Shaping a minibinder against a UbiC-associated domain

The surface this binder covers is mostly beta strand, with nonpolar side chains set among glutamines and arginines. It belongs to a UbiC transcription regulator-associated domain-containing protein from unclassified Candidatus Rokubacteria. Every structure and outcome here is computed, and none is measured.

Target sequence: MLYRHAGRGTFSTPTPGGGDRKLRVIGSVGDMVAMGEETWFKLLSREVVPVPANIAQALRLPPGSTAFRVVGVRHADNGPFQHVTAYVPEAIGRALSDEDLSKTSMIGAIERHFATSIKFMEQVTEATLAPRHVAELLQIRPRTPLLLFERTYFALSGEPVEHAQTYQTSRRYPYRMVLSRAERRS

Starting binder: SQERVEETAQELLDAMEFNALQTAAEMGIKDLEEVRKQFQKQDPPIYKQLVETLEPAFKELEEEEEQ

Backbone model:
Amino acid sequence: MLYRHAGRGTFSTPTPGGGDRKLRVIGSVGDMVAMGEETWFKLLSREVVPVPANIAQALRLPPGSTAFRVVGVRHADNGPFQHVTAYVPEAIGRALSDEDLSKTSMIGAIERHFATSIKFMEQVTEATLAPRHVAELLQIRPRTPLLLFERTYFALSGEPVEHAQTYQTSRRYPYRMVLSRAERRS
Amino acid sequence: SQERVEETAQELLDAMEFNALQTAAEMGIKDLEEVRKQFQKQDPPIYKQLVETLEPAFKELEEEEEQ
């Protein structure tokens, strides 16, 4: 079985037509993540809404609760690549400004405002076909294959603080992945 | 075509790995190599599911393009 995943050192594609020209060796895995291009979040809406039952369950909210819903699209230089719907408990959502939401990740803003730390995250991922409204916002055809992430972030207390539904296109990070052997310090 | 399905499945799998690493970095997890190893343990069944999901979708899209 063959697959394209980087380990330490040299990474190469198994695709016959691709060859090695897509690959160079640089730093550690952390260096690879830092080489990603800058992105920004375009906020489309933020409002308090009745919580759908599955979201209430994910956030451990009582039936009939409301939550703060944030909808937006993350962009890179070559266009939009993520459509995000995030739900947070109402008190958390009311404290976040538009600037908090557009300049950082949602979890980063929560951690700063509430002096809390995220302990762990649970995610379910699936491939699906882009719904029409998502496709329009991502500037792709309806039914284009993409990823759907469903995430719940949990604070150190064990309480859920955010549930997000994210559609992501496959082309957002056209990487030239370069791995190198680097001396470890720890 | 099957080649396109497999190519897209690999692209989506690569995007999933990147998302996992980026999310771990955002959470302050420092051992990104361990995150990669844990993700890689799931590669074979994930790739199979991606292909199975994509095959009917590409067949449908190809039929629409022929109109």

The binder has 67 residues and two helices. The first lays Leu12, Met16 and Met27 against the target's strands, while the second brings Glu60 to a salt bridge with target Arg143. Each trial modifies the best design so far and is compared with it, and only improvements carry forward.

Following Gln10Pro, the binder is predicted to bind far more weakly. Its Gln10, in the first helix, has no lasting target contact, and the variant cannot be placed reliably. Proline can strain a helix, but this trial does not establish that as the cause.

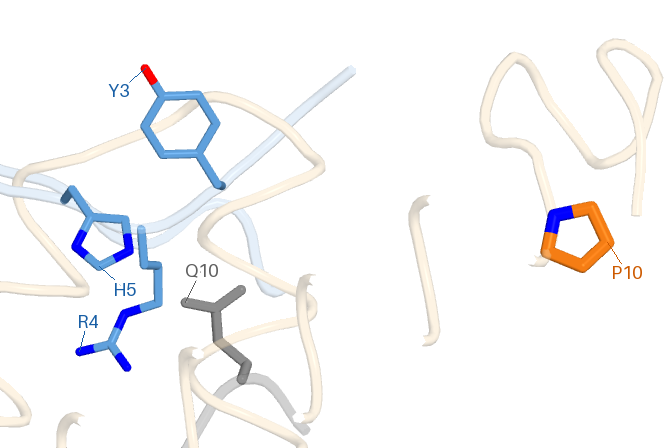
Gln10Pro laid onto the earlier pose near target Tyr3, Arg4 and His5, with the old side chain gray, the new one orange and target residues blue. Each close-up shows one of several predicted models, with close polar atoms joined by dashes; the text counts only contacts that most of the models share.

The binder is altered by Phe18Gln + Lys48Glu, and its modelled grip loosens. Its Phe18 rests against target Tyr173 and Tyr175, whereas glutamine keeps only Tyr175, and binder Arg36 leaves target Val29. Position 48 stays off the interface, so losing an aromatic ring beside tyrosines is the likelier cost.

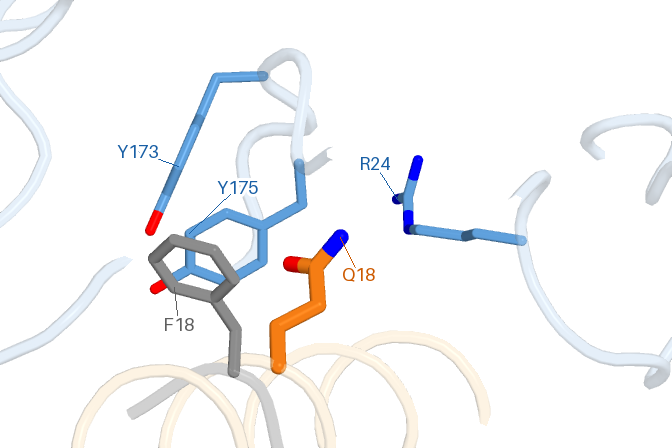
Phe18Gln with target Arg24, Tyr173 and Tyr175.

For Ala20Thr, the predicted binding outlook is neutral. Neither side chain engages the target. As the pose shifts, binder Asn19 trades a hydrogen bond with target Gln123 for one with Gln168, and binder Leu21 leaves target Val29.

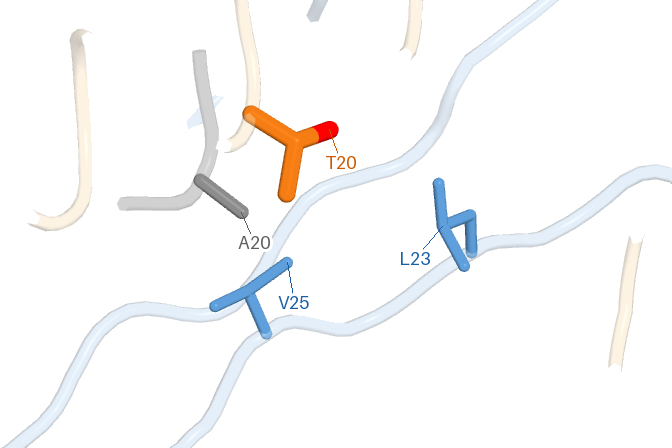
Ala20Thr with target Leu23 and Val25.

Glu11Ala + Thr23Val is beneficial for computed binding, and both substitutions carry forward. Binder position 11 only grazes target Ser170 either way. Binder Thr23 touches target Met121 and hydrogen-bonds to Arg151; valine gives up that bond but nestles against Met121, Arg151 and Tyr153. Replacing a hydroxyl with a methyl plausibly suits these nonpolar surfaces, though neither substitution is tested alone.

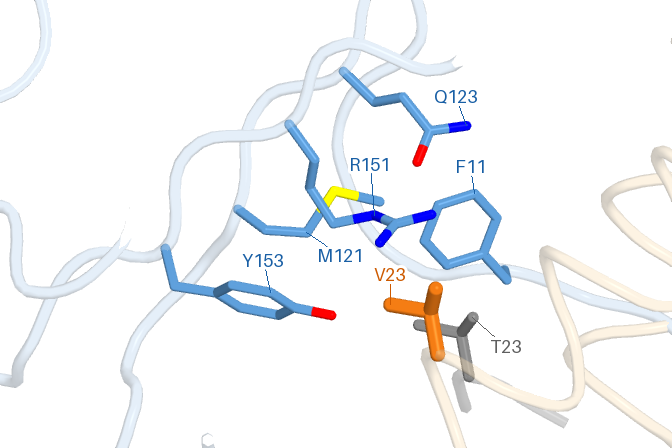
Thr23Val with target Met121, Gln123, Arg151 and Tyr153.

Predicted affinity after Ala11Glu + Phe18Gly + Gln40Glu stands far below that of the best design so far. No dependable pose emerges. Glycine removes the binder ring that meets target Tyr173 and may loosen the helix, making it a natural suspect. However, the reversal at position 11 and the new charge at noncontacting position 40 could contribute.

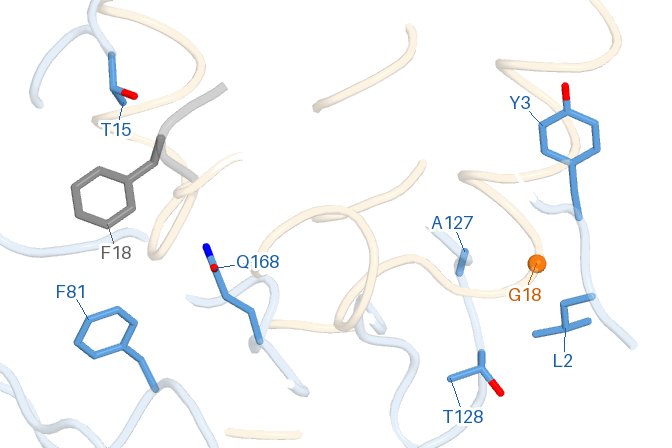
Phe18Gly laid onto the earlier pose, with target residues including Phe81, Ala127 and Gln168.

With Ala20Thr + Glu34Ala + Thr53Gly installed, the design is expected to be an inferior binder. Positions 20 and 34 stay clear of the target, while glycine removes binder Thr53's contact with target Ala127 and may soften the second helix. Binder Asn19 again switches to target Gln168, and binder Gln22 and Val23 lose target Gln82 and Met121, respectively.

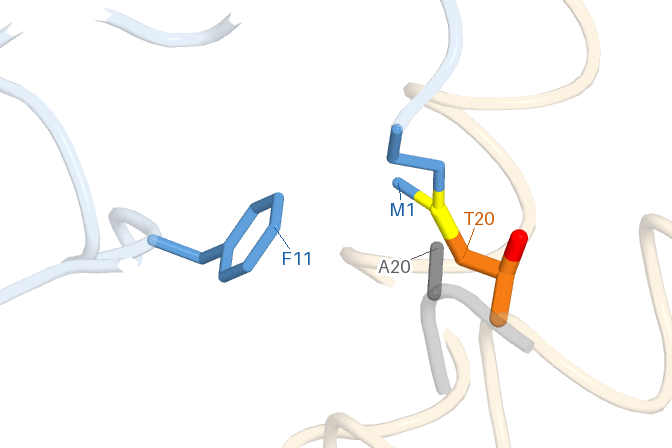
Ala20Thr with target Met1 and Phe11.

Following Asn19Ser + Leu32Met + Gln49Phe, predicted binding is about as strong as before. Serine retains binder Asn19's contact with target Phe149 and its hydrogen bond to Arg151, dropping the bond to Gln123. A smaller polar residue seems adequate here. Binder position 32 loses a faint touch on target Val33, and Phe49 gains one on target Thr125.

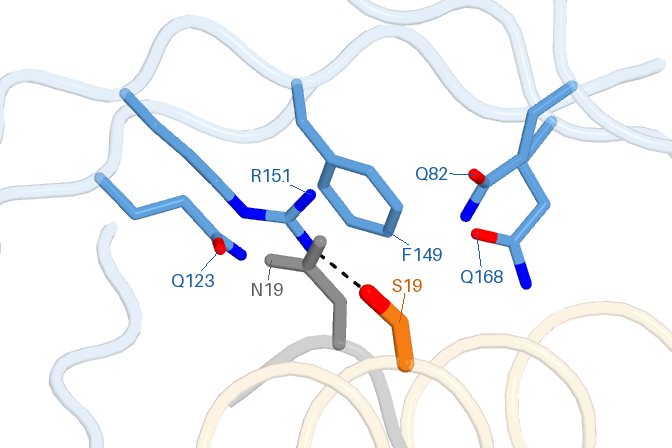
Asn19Ser with target Gln123, Phe149 and Arg151.

Glu26Asp tightens the modelled grip and joins the best design so far. Both acids sit against target Ser105, and the shifted pose costs binder Asn19 its hydrogen bond to target Arg151. The shorter side chain may fit more easily beside this target loop, but the contacts do not explain the gain.

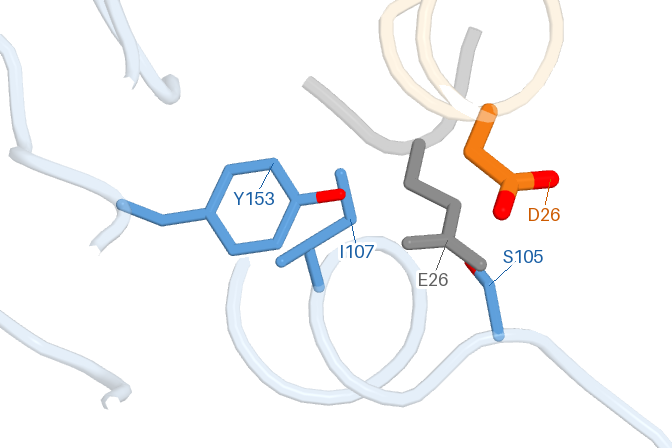
Glu26Asp with target Ser105, Ile107 and Tyr153.

The predicted outlook for Leu12Phe + Gln42Asn + Phe58Gln is strongly negative. Binder Phe12 keeps leucine's contacts with target Leu146, Leu147 and Ser170 and adds Pro145, which binder Thr8 and position 58 both leave. Position 42 makes no contact, and binder Glu64 loses its salt bridge to target Arg143. The larger ring at 12 may crowd its neighbors, although nothing isolates it.

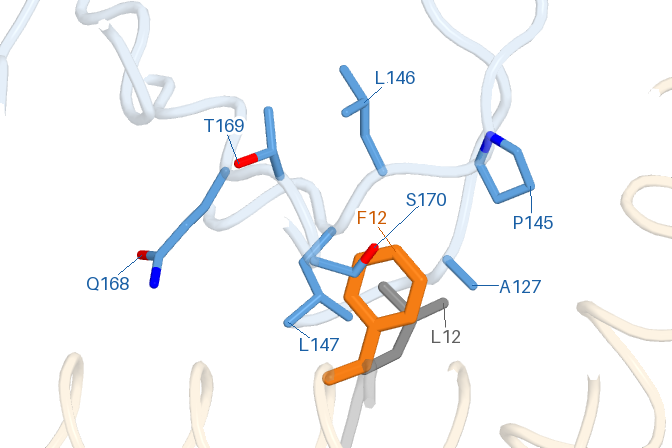
Leu12Phe with target Pro145, Leu146, Leu147 and Ser170.

Glu33Pro + Ala57Leu + Phe58Gln benefits predicted binding, and the set is retained. Where binder Ala57 scarcely reaches target Leu129, leucine lies against both Thr128 and Leu129. Binder Gln58 gives up target Pro145, but binder Leu61 now meets Pro145 and Leu129. Position 33 stays off the target. The two leucines probably cover this nonpolar patch well enough to replace the phenylalanine.

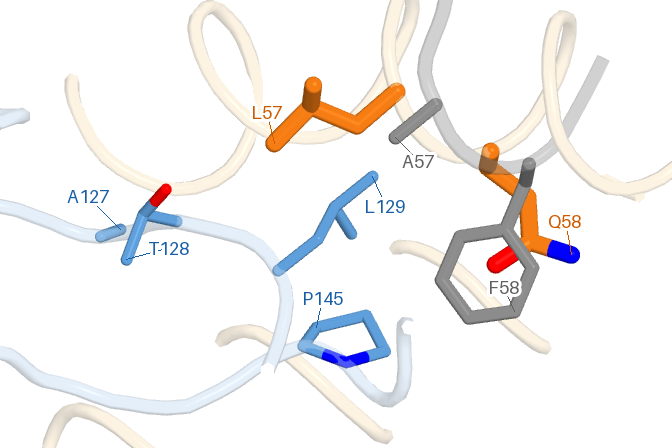
Ala57Leu + Phe58Gln with target Ala127, Thr128, Leu129 and Pro145.

Computed affinity after Gln42Asn falls far below that of the best design so far. Binder Gln42, in the second helix, merely brushes target Met1, and the variant has no trustworthy placement. Such a faint contact cannot account for so large a drop.

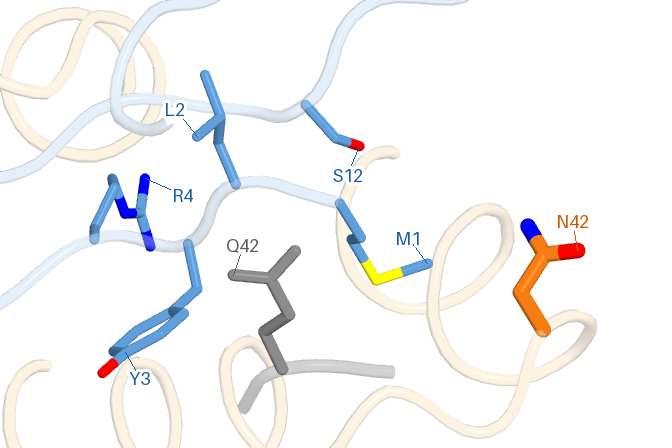
Gln42Asn laid onto the earlier pose near target Met1, Leu2 and Tyr3.

With Leu13Ile + Leu21His + Lys30Glu, the design is predicted to be a much poorer binder. Its Leu21 leans on target Met35, a contact the more polar histidine lacks, and its Leu61 slips off target Leu129. The lost nonpolar contacts may matter, though positions 13 and 30, both off the interface, could affect the binder's fold.

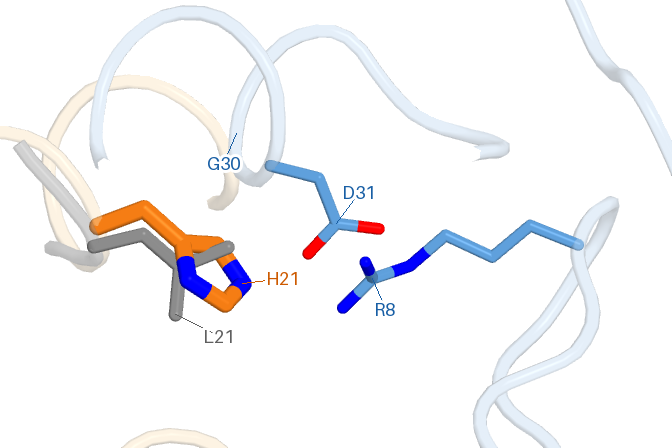
Leu21His near target Arg8, Gly30 and Asp31, with the old binder laid onto the new pose.

Following Gln42Asn + Asp43Ala + Thr53Ala, the binder is expected to bind more strongly, and this becomes the best design so far. Its position 42 leaves target Met1, position 43 touches nothing, and position 53 loosens its contact with target Ala127. The contacts offer no explanation, though the helix-favoring alanines might steady the second helix. Gln42Asn's predicted effect evidently depends on its company.

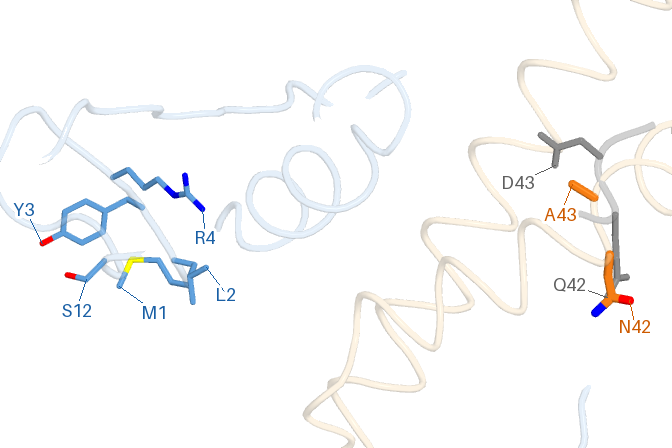
Gln42Asn + Asp43Ala with target Met1, Leu2 and Tyr3.

Leu12Phe + Gln22Phe + Leu54Met loosens the modelled grip. Binder Phe12 gains target Ala127 and Pro145 but loses Ser170, while binder Met54 settles on Pro145. At binder position 22, a hydrogen bond to target Gln82 gives way to contacts with Met32 and Arg74. Binder Thr8 again leaves target Pro145, and binder Met16 leaves target Leu147, so the added bulk seems to displace existing contacts.

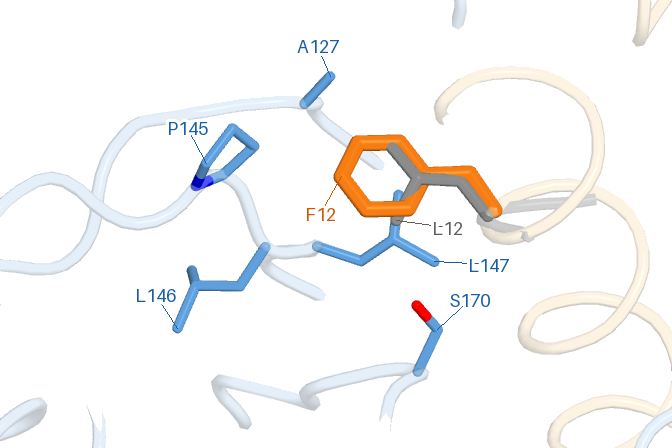
Leu12Phe with target Ala127, Pro145, Leu146 and Leu147, the old binder laid onto the new pose.

For Gln40Ser, the computed outlook is neutral. This position in the binder's second helix has no lasting target contact with either polar side chain, which fits the lack of effect.

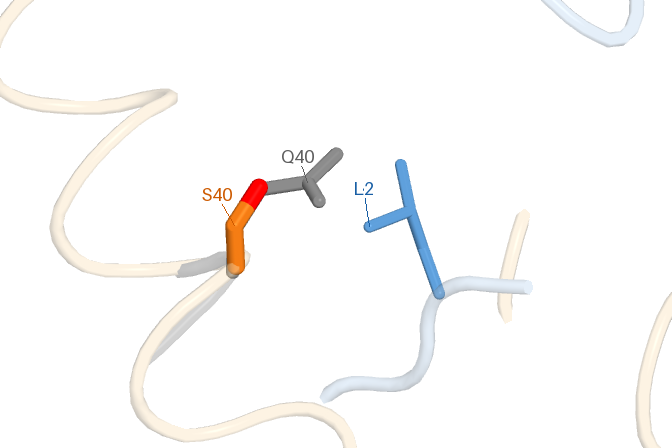
Gln40Ser near target Leu2, with the old binder laid onto the new pose.

Gln10Pro + Lys41Ala + Glu65Ala is inconsequential for predicted binding. The proline skims target Tyr173, and positions 41 and 65 remain uninvolved. Binder Asp14 gains hydrogen bonds to target Ser170 and the Arg171 backbone, perhaps offsetting losses at binder Leu12, Phe18 and Asn19.

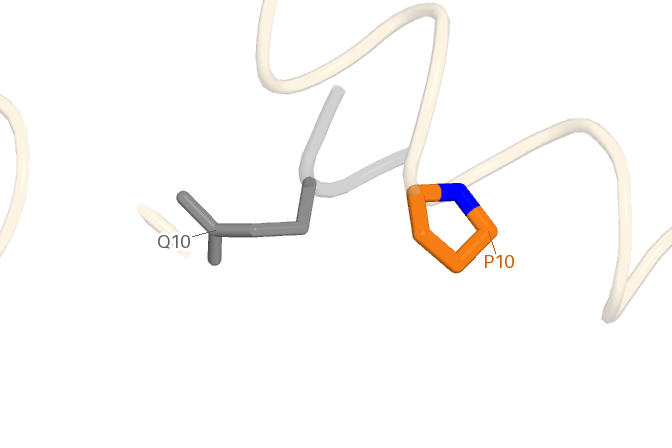
Gln10Pro, with no target residue close enough to draw.

Predicted affinity after Gln10Pro + Ala20Thr + Glu66Gln stands about level with that of the best design so far. None of these positions holds the target, before or after. Binder Asn19 regains its bond to target Arg151, among other gains, while binder Thr8, Val23 and Asp26 lose contacts. Proline at 10 is again tolerated, so helix strain alone cannot explain the first trial.

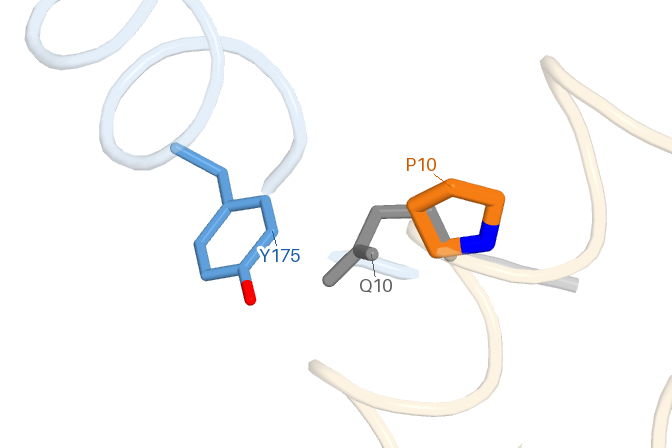
Gln10Pro near target Tyr175, with the old binder laid onto the new pose.

The best design overall carries Glu11Ala + Thr23Val + Glu26Asp + Glu33Pro + Gln42Asn + Asp43Ala + Thr53Ala + Ala57Leu + Phe58Gln. It is predicted to bind far better than the starting design, with a confidently modelled interface.

Final binder: SQERVEETAQALLDAMEFNALQVAADMGIKDLPEVRKQFQKNAPPIYKQLVEALEPLQKELEEEEEQ

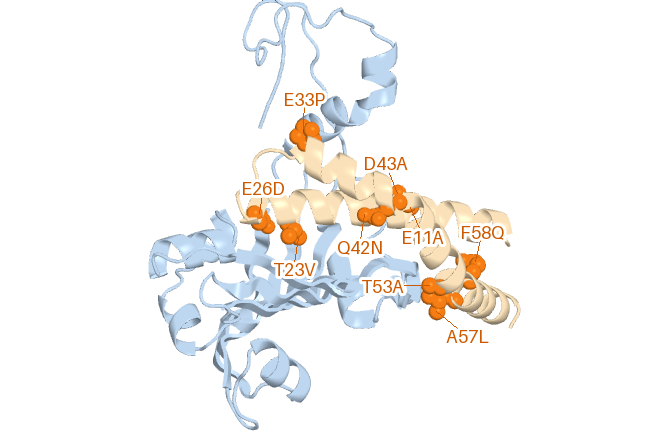
The whole final complex, with the target pale blue, the binder pale orange and side chains that differ from the start as orange spheres.

The predictions favor a first helix that sets aliphatic side chains against the target's strands: Leu12 on target Leu146 and Leu147, Met16 on Thr125 and Leu147, and Val23 and Met27 around Met121 and Tyr153. They also favor an aromatic at binder position 18, beside target Phe81 and Tyr173, and aspartate over glutamate at 26, beside target Ser105. Binder Asn19 and Gln22 supply hydrogen bonds to target Gln123 and Gln82, though serine appears acceptable at 19.

On the second helix, the predictions favor leucines at 57 and 61 over the target patch of Thr128, Leu129 and Pro145, with binder Glu60 and Glu64 pairing with target Arg143. Changes to avoid include phenylalanine at binder position 12, losing the ring at 18, histidine at 21 and glycine at 53, although each is tested only in combination. Pro10 and Asn42 call for caution, since their predicted effects vary with the rest of the sequence.